Interviewer: What surface of the target does this nanobody cover?

Designer: A mostly helical patch, plus a short loop, on the exodeoxyribonuclease 7 small subunit from Actinomycetes. All structures and binding outcomes here are computed predictions, not measurements.

Interviewer: The target sequence is: MTNAGTDDANADVREFGYERARDELVNVVKMLEQGGLDLDDSLQLWERGEALAQRCEEHLAGARERVEQALSLTDDEDEDDEYEDEDED

The starting nanobody, numbered sequentially rather than by an antibody scheme, is: QVQLQESGGGLVQPGGSLRLSCAASGLISSSNAMSWYRQAPGKERELVATTFYGSGLNQYADSVKGRFTISRDNAKNTVSLQMNSLKPEDTAVYYCNLNEVYGGEEYEYWGQGTQVTVSS

Backbone model:
Amino acid sequence: MTNAGTDDANADVREFGYERARDELVNVVKMLEQGGLDLDDSLQLWERGEALAQRCEEHLAGARERVEQALSLTDDEDEDDEYEDEDED
Amino acid sequence: QVQLQESGGGLVQPGGSLRLSCAASGLISSSNAMSWYRQAPGKERELVATTFYGSGLNQYADSVKGRFTISRDNAKNTVSLQMNSLKPEDTAVYYCNLNEVYGGEEYEYWGQGTQVTVSS
Repeated sequence: MTNAGTDDANADVREFGYERARDELVNVVKMLEQGGLDLDDSLQLWERGEALAQRCEEHLAGARERVEQALSLTDDEDEDDEYEDEDED
Repeated sequence: QVQLQESGGGLVQPGGSLRLSCAASGLISSSNAMSWYRQAPGKERELVATTFYGSGLNQYADSVKGRFTISRDNAKNTVSLQMNSLKPEDTAVYYCNLNEVYGGEEYEYWGQGTQVTVSS
């Protein structure tokens, strides 16, 4: 018997490394910016882009956490956010 | 260097069908999309359909959805456009396009175009 698997078009994104997710996101954004797609197709592509962007954010957050641990940035006081940007501790 | 080679254009009556084909040669990253664009005389080039490598997402312009079908053979890096229920307003030069991203950089390639004419 032939079985058709259940395909979530974005399920594969969970396995992407940062570079793959970034590169595919750039590709998706280019196609969205060109316009001219019908509404349902634009929504589908936008959802792919959102999944890819979230995957990129997961990687960046992990890298930021590792840097913060190495530099103890998570323990900084919030004393200097008024001059540059907000600080963590 | 990627090169694109198109085929399948021609003259067809309204209501008829044509199938365009485009083969890409060279090394291509896995982050790519192949597309068909068209340009009618006096009009801007417009996107007709796109297919993404791997995911198989297919995207269509509203004016062709339901009549045109894009498909892709990833092993051969060949994209096809099956055009059914053709109308005179589909008359245009159709261009194959490849967009890829490698190392965060965008690369874009175009074919030379193939004429599609829908006329009585």

What does Ser55→Asp in the binder's CDR2 do?

Designer: Predicted binding is weaker. Serine rests against target Arg48, whereas aspartate forms no salt bridge there and only grazes target Asp12. Repulsion from that acid may contribute.

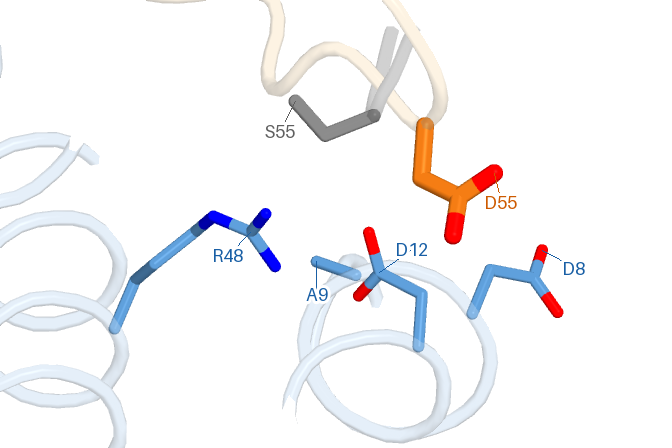
Ser55→Asp near target Asp12 and Arg48, with the old side chain gray, the new one orange and target residues blue. Each close-up shows one of several predicted models, with close polar atoms joined by dashes; a bond that most other predictions lack is treated as absent in the text.

Interviewer: And Ala33→Trp in CDR1?

Designer: This candidate scores far below the start. Alanine's backbone hydrogen-bonds to target Asn27, but with tryptophan no reliable binding arrangement emerges. There is probably too little room for the rings.

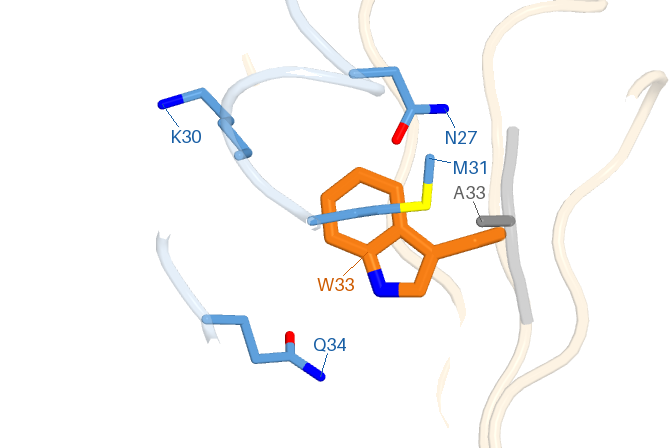
Ala33→Trp with target Asn27, Lys30, Met31 and Gln34.

Interviewer: How does Phe52→Leu in CDR2 fare?

Designer: It is predicted to bind worse. The ring lies against target Asn27, Val28, Met31 and Leu45, while leucine only skims the area and loses Met31. The broad aromatic face seems to fill this patch better.

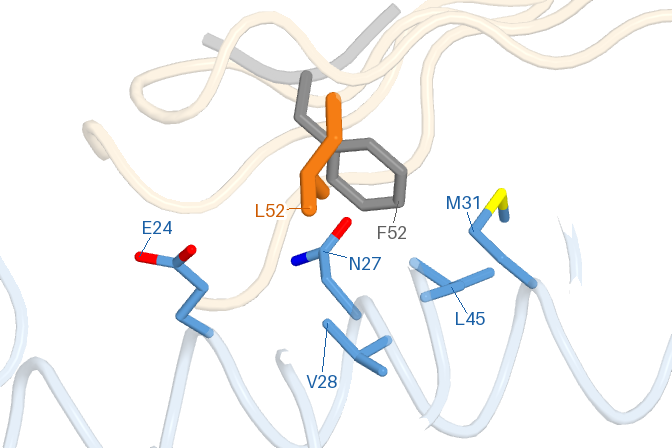
Phe52→Leu with target Asn27, Val28, Met31 and Leu45.

Interviewer: What about Gln59→Val, also in CDR2?

Designer: Predicted binding is stronger, so this becomes the working design. Valine gives up a hydrogen bond to target Gln44, keeps contact with Leu37 and Asp41, and adds Leu45. A nonpolar side chain plausibly suits those two target leucines, although contacts also shift elsewhere.

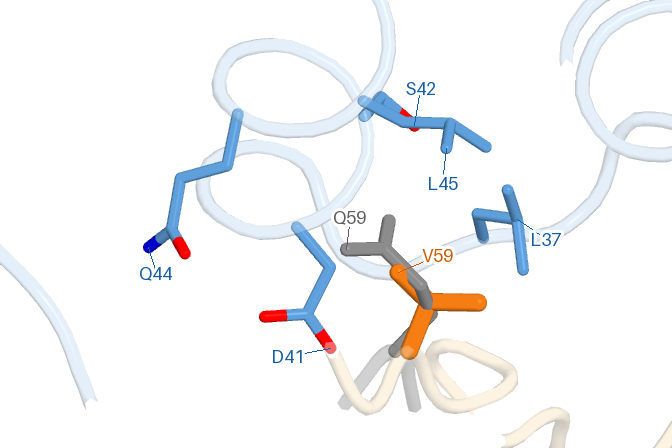
Gln59→Val with target Leu37, Asp41, Gln44 and Leu45.

Interviewer: What happens with Ser31→Gln in CDR1?

Designer: Predicted binding is essentially unchanged, so serine stays. Both residues touch target Asp23. Glutamine trades a backbone hydrogen bond to target Asn27 for a hydrogen bond to Arg20 and contact with Glu24, perhaps an even exchange.

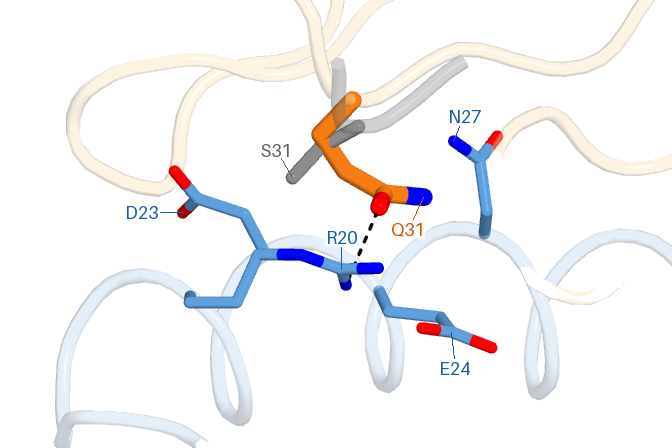
Ser31→Gln with target Arg20, Asp23, Glu24 and Asn27.

Interviewer: And Glu106→Phe in CDR3?

Designer: It is predicted to destabilize the complex. The ring keeps contact with target Val26 and adds Lys30, but binder Asn99 loses hydrogen bonds to target Asn27 and Lys30, and binder Val59 leaves target Leu45. The added bulk may disturb the wider fit.

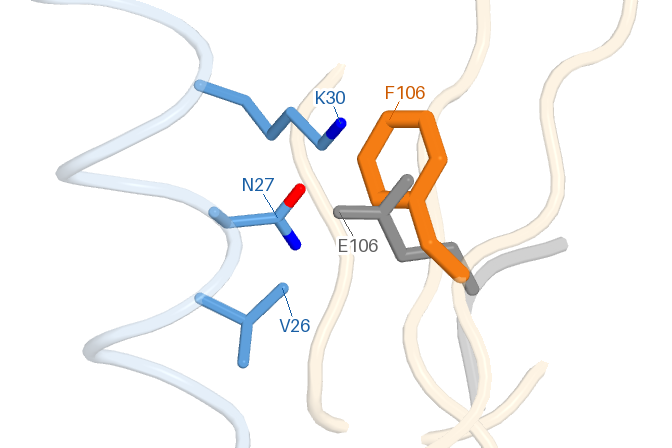
Glu106→Phe with target Val26, Asn27 and Lys30.

Interviewer: Where does Tyr102→Met, in the same loop, land?

Designer: About level with the working design, and it is not kept. Tyrosine only brushes target Asp23, and methionine makes no consistent contact, suggesting that this side chain contributes little.

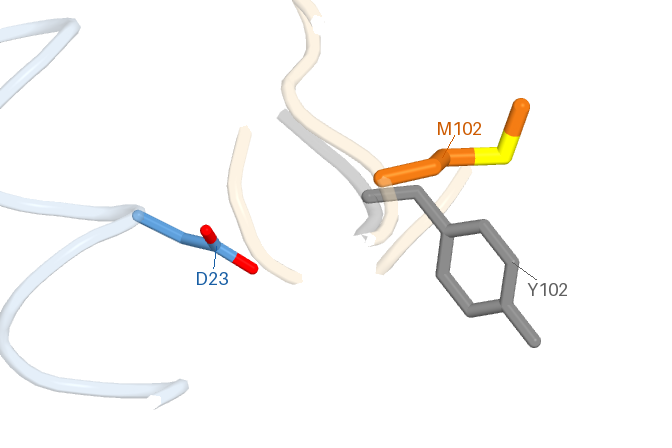
Tyr102→Met with target Asp23.

Interviewer: What does Asn99→Ser in CDR3 do?

Designer: Predicted binding holds steady, and asparagine stays. Both residues hydrogen-bond to target Asn27 and Lys30. Serine loses some packing against that lysine but adds a backbone bond to target Asn27, so a smaller polar residue appears adequate.

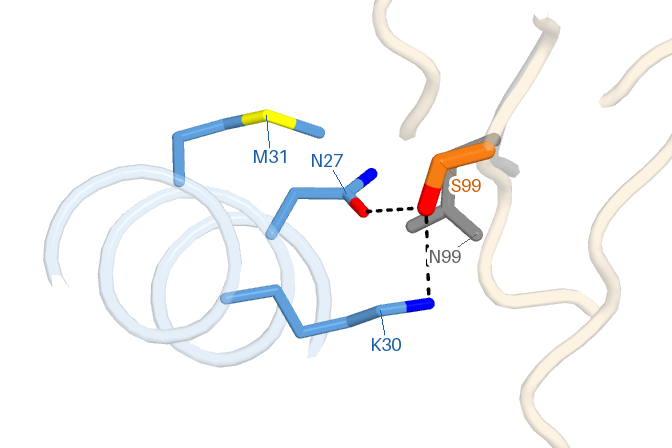
Asn99→Ser with target Asn27, Lys30 and Met31.

Interviewer: How about Thr50→Lys in CDR2?

Designer: Predicted binding is sharply reduced. Threonine sits against target Met31, whereas the lysine candidate cannot be placed on the target with confidence. A long, charged side chain is probably hard to bury beside that methionine.

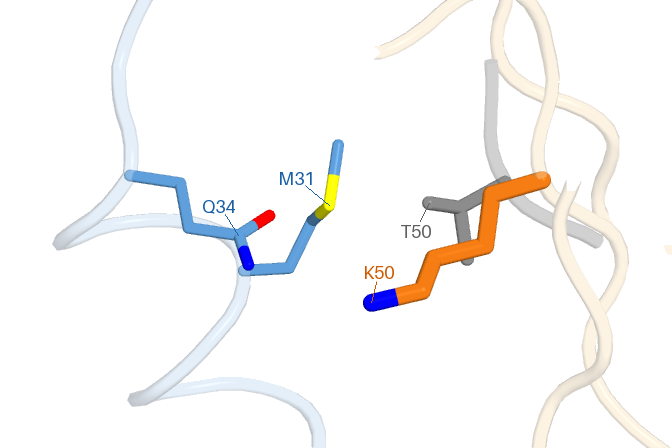
Thr50→Lys with target Met31 and Gln34.

Interviewer: And Gly104→Asn in CDR3?

Designer: It scores below the working design. Glycine's backbone hydrogen bond to target Asp23 gives way to a bond from asparagine to target Arg22. Glycine can adopt backbone shapes that other residues find harder, which may help this loop reach the aspartate.

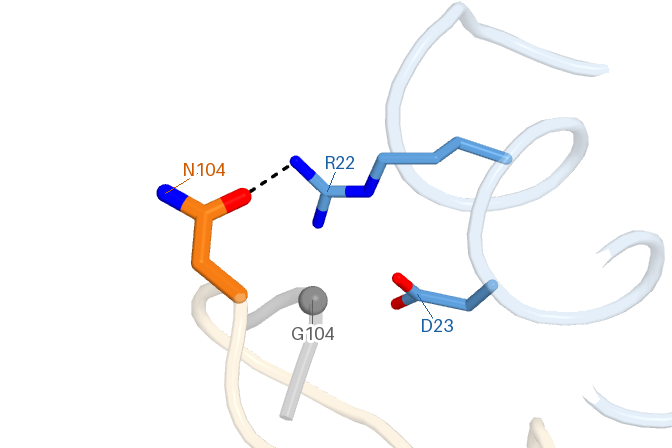
Gly104→Asn with target Arg22 and Asp23.

Interviewer: What comes of Glu108→Tyr, further along CDR3?

Designer: Weaker predicted binding. Glutamate forms a salt bridge with target Lys30, which tyrosine hardly reaches, and binder Asn99 also loses its hold on that lysine. Removing the complementary charge is a likely cause.

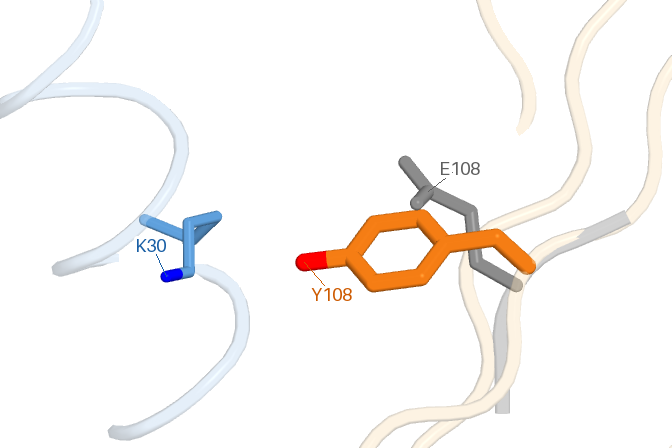
Glu108→Tyr with target Lys30.

Interviewer: How does Glu106→Val compare?

Designer: It scores about the same as the working design, so glutamate remains. Contact moves from target Val26 to Lys30. Binder Asn99 loses the same hydrogen bonds as in the phenylalanine candidate, so those losses alone cannot explain the earlier drop. Size may matter more than charge here.

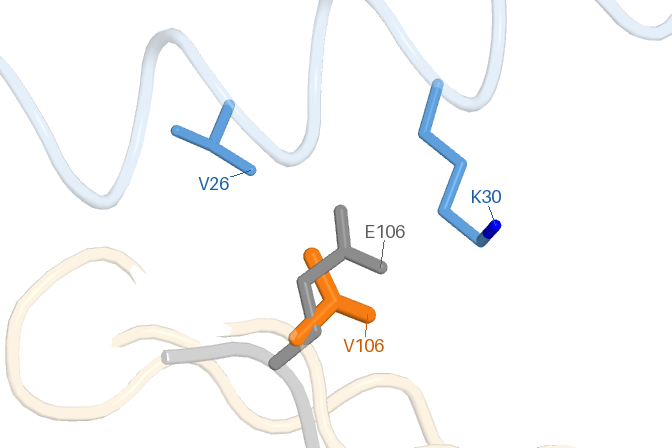
Glu106→Val with target Val26 and Lys30.

Interviewer: Back in CDR2, what about Val59→Leu?

Designer: Predicted binding is much the same, and valine stays. Leucine meets the same target residues, Leu37, Asp41 and Leu45, so the site apparently accommodates a larger nonpolar group without rewarding it.

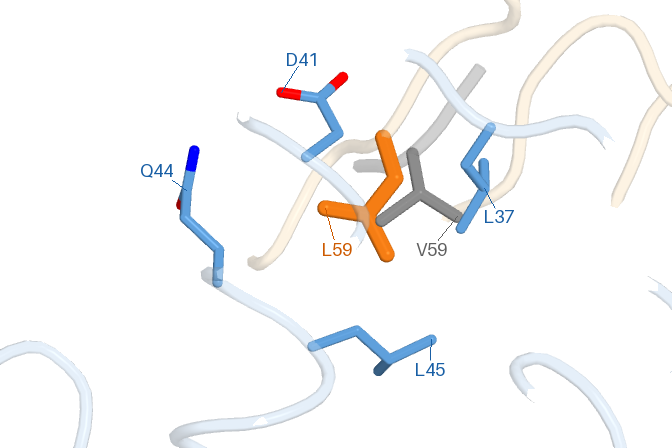
Val59→Leu with target Leu37, Asp41, Gln44 and Leu45.

Interviewer: And Val59→Ala?

Designer: Again predicted binding is about unchanged, and the mutation is not adopted. Even alanine reaches those three target residues. Nonpolar character seems to count for more than exact size at this position.

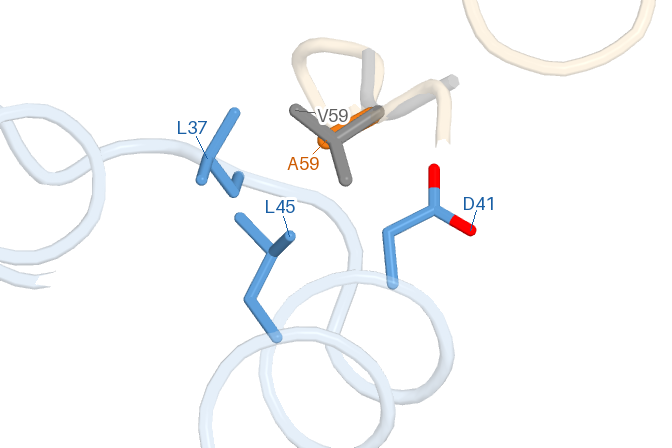
Val59→Ala with target Leu37, Asp41 and Leu45.

Interviewer: What does Ser31→Pro do in CDR1?

Designer: This candidate is predicted to bind far worse. Serine touches target Asp23 and bonds to Asn27 through its backbone, while proline keeps no stable contact. Proline restricts the backbone and lacks an amide hydrogen, so it may reshape the loop.

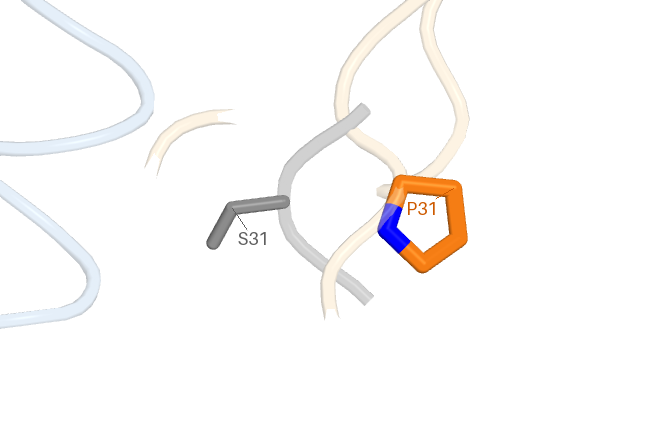
Ser31→Pro, with the old binder overlaid on the new pose and no target residue near enough to draw.

Interviewer: How does Phe52→His in CDR2 turn out?

Designer: Predicted binding is reduced. Histidine hydrogen-bonds to target Asn27 and still touches Met31, but loses Val28 and Leu45. Together with the leucine candidate at this position, that suggests a preference for a ring both large and nonpolar.

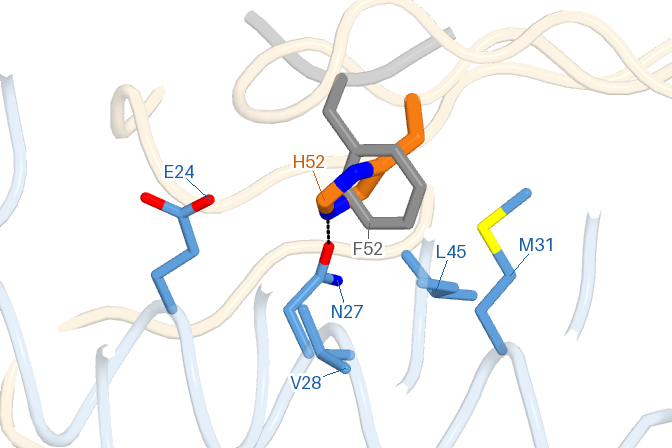
Phe52→His with target Asn27, Val28, Met31 and Leu45.

Interviewer: What about Asn32→Ser in CDR1?

Designer: It is predicted to stabilize the complex and joins Val59 in the working design. Either residue only grazes target Asn27, so local contacts do not explain the gain. Elsewhere, binder Gly103 gains a backbone hydrogen bond to target Asp23 and binder Glu106 a salt bridge to target Lys30, while binder Asn99 loses its bond to that lysine. The effect may be indirect, through how CDR3 sits.

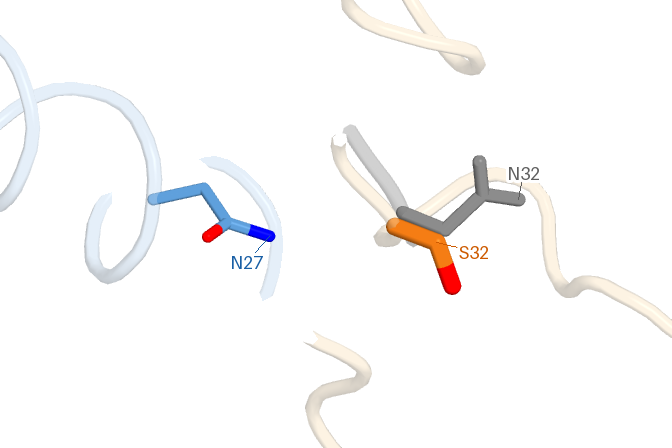
Asn32→Ser with target Asn27.

Interviewer: And Val59→Lys in CDR2?

Designer: It scores far below the new working design. Like valine, lysine touches target Leu37 and Asp41, and it adds a hydrogen bond to Gln44, but no salt bridge appears. Placing a charge beside the target's leucines probably costs more than that bond returns.

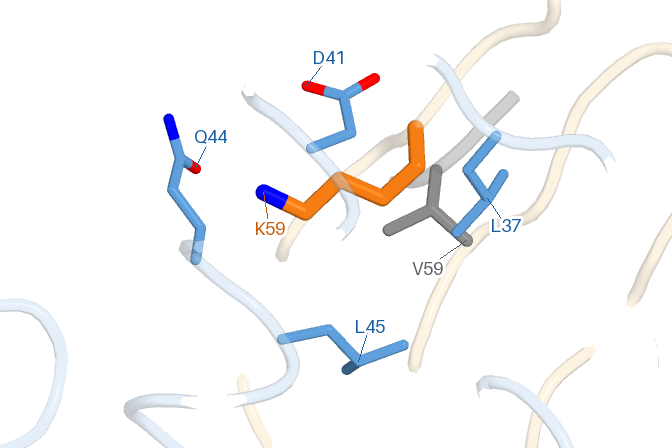
Val59→Lys with target Leu37, Asp41, Gln44 and Leu45.

Interviewer: Which design comes out best overall?

Designer: The one carrying Gln59→Val and Asn32→Ser. It scores far above the start, and its interface is modelled with confidence. Its sequence is: QVQLQESGGGLVQPGGSLRLSCAASGLISSSSAMSWYRQAPGKERELVATTFYGSGLNVYADSVKGRFTISRDNAKNTVSLQMNSLKPEDTAVYYCNLNEVYGGEEYEYWGQGTQVTVSS

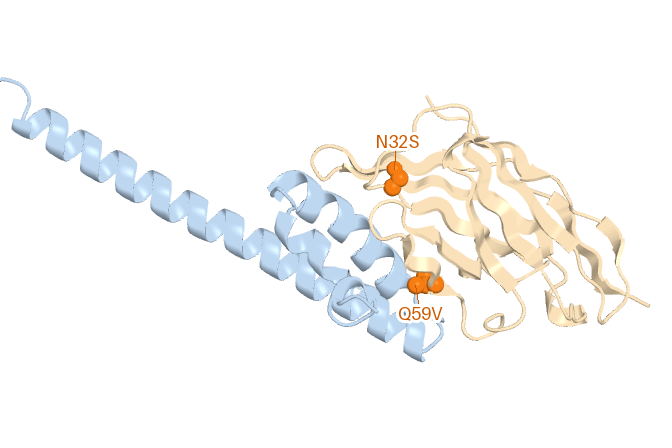
The whole final complex, with the target pale blue, the binder pale orange and the side chains of binder Ser32 and Val59 as orange spheres.

Interviewer: So what does this target want from a binder?

Designer: The predictions favor nonpolar cover over target Val28, Met31, Leu37 and Leu45. On the binder, that means phenylalanine at 52, the compact threonine at 50, and valine, leucine or alanine at 59.

Around that core, they favor polar contacts: backbone hydrogen bonds from binder Gly103 and Gly104 to target Asp23, asparagine or serine at binder position 99 facing target Asn27, and binder Glu108 paired with target Lys30. Serine is preferred to asparagine at binder position 32, despite little direct contact. Framework residues Tyr37, Tyr60 and Lys65 also engage the target, at Gln34, Asp38 and Asp41, though no candidate tests them.

The predictions disfavor large rings at binder positions 33 and 106, lysine at 50 or 59, aspartate at 55 and proline at 31. They also caution against judging a mutation by a new hydrogen bond, since binder His52, Asn104 and Lys59 each make one and are still predicted to bind worse.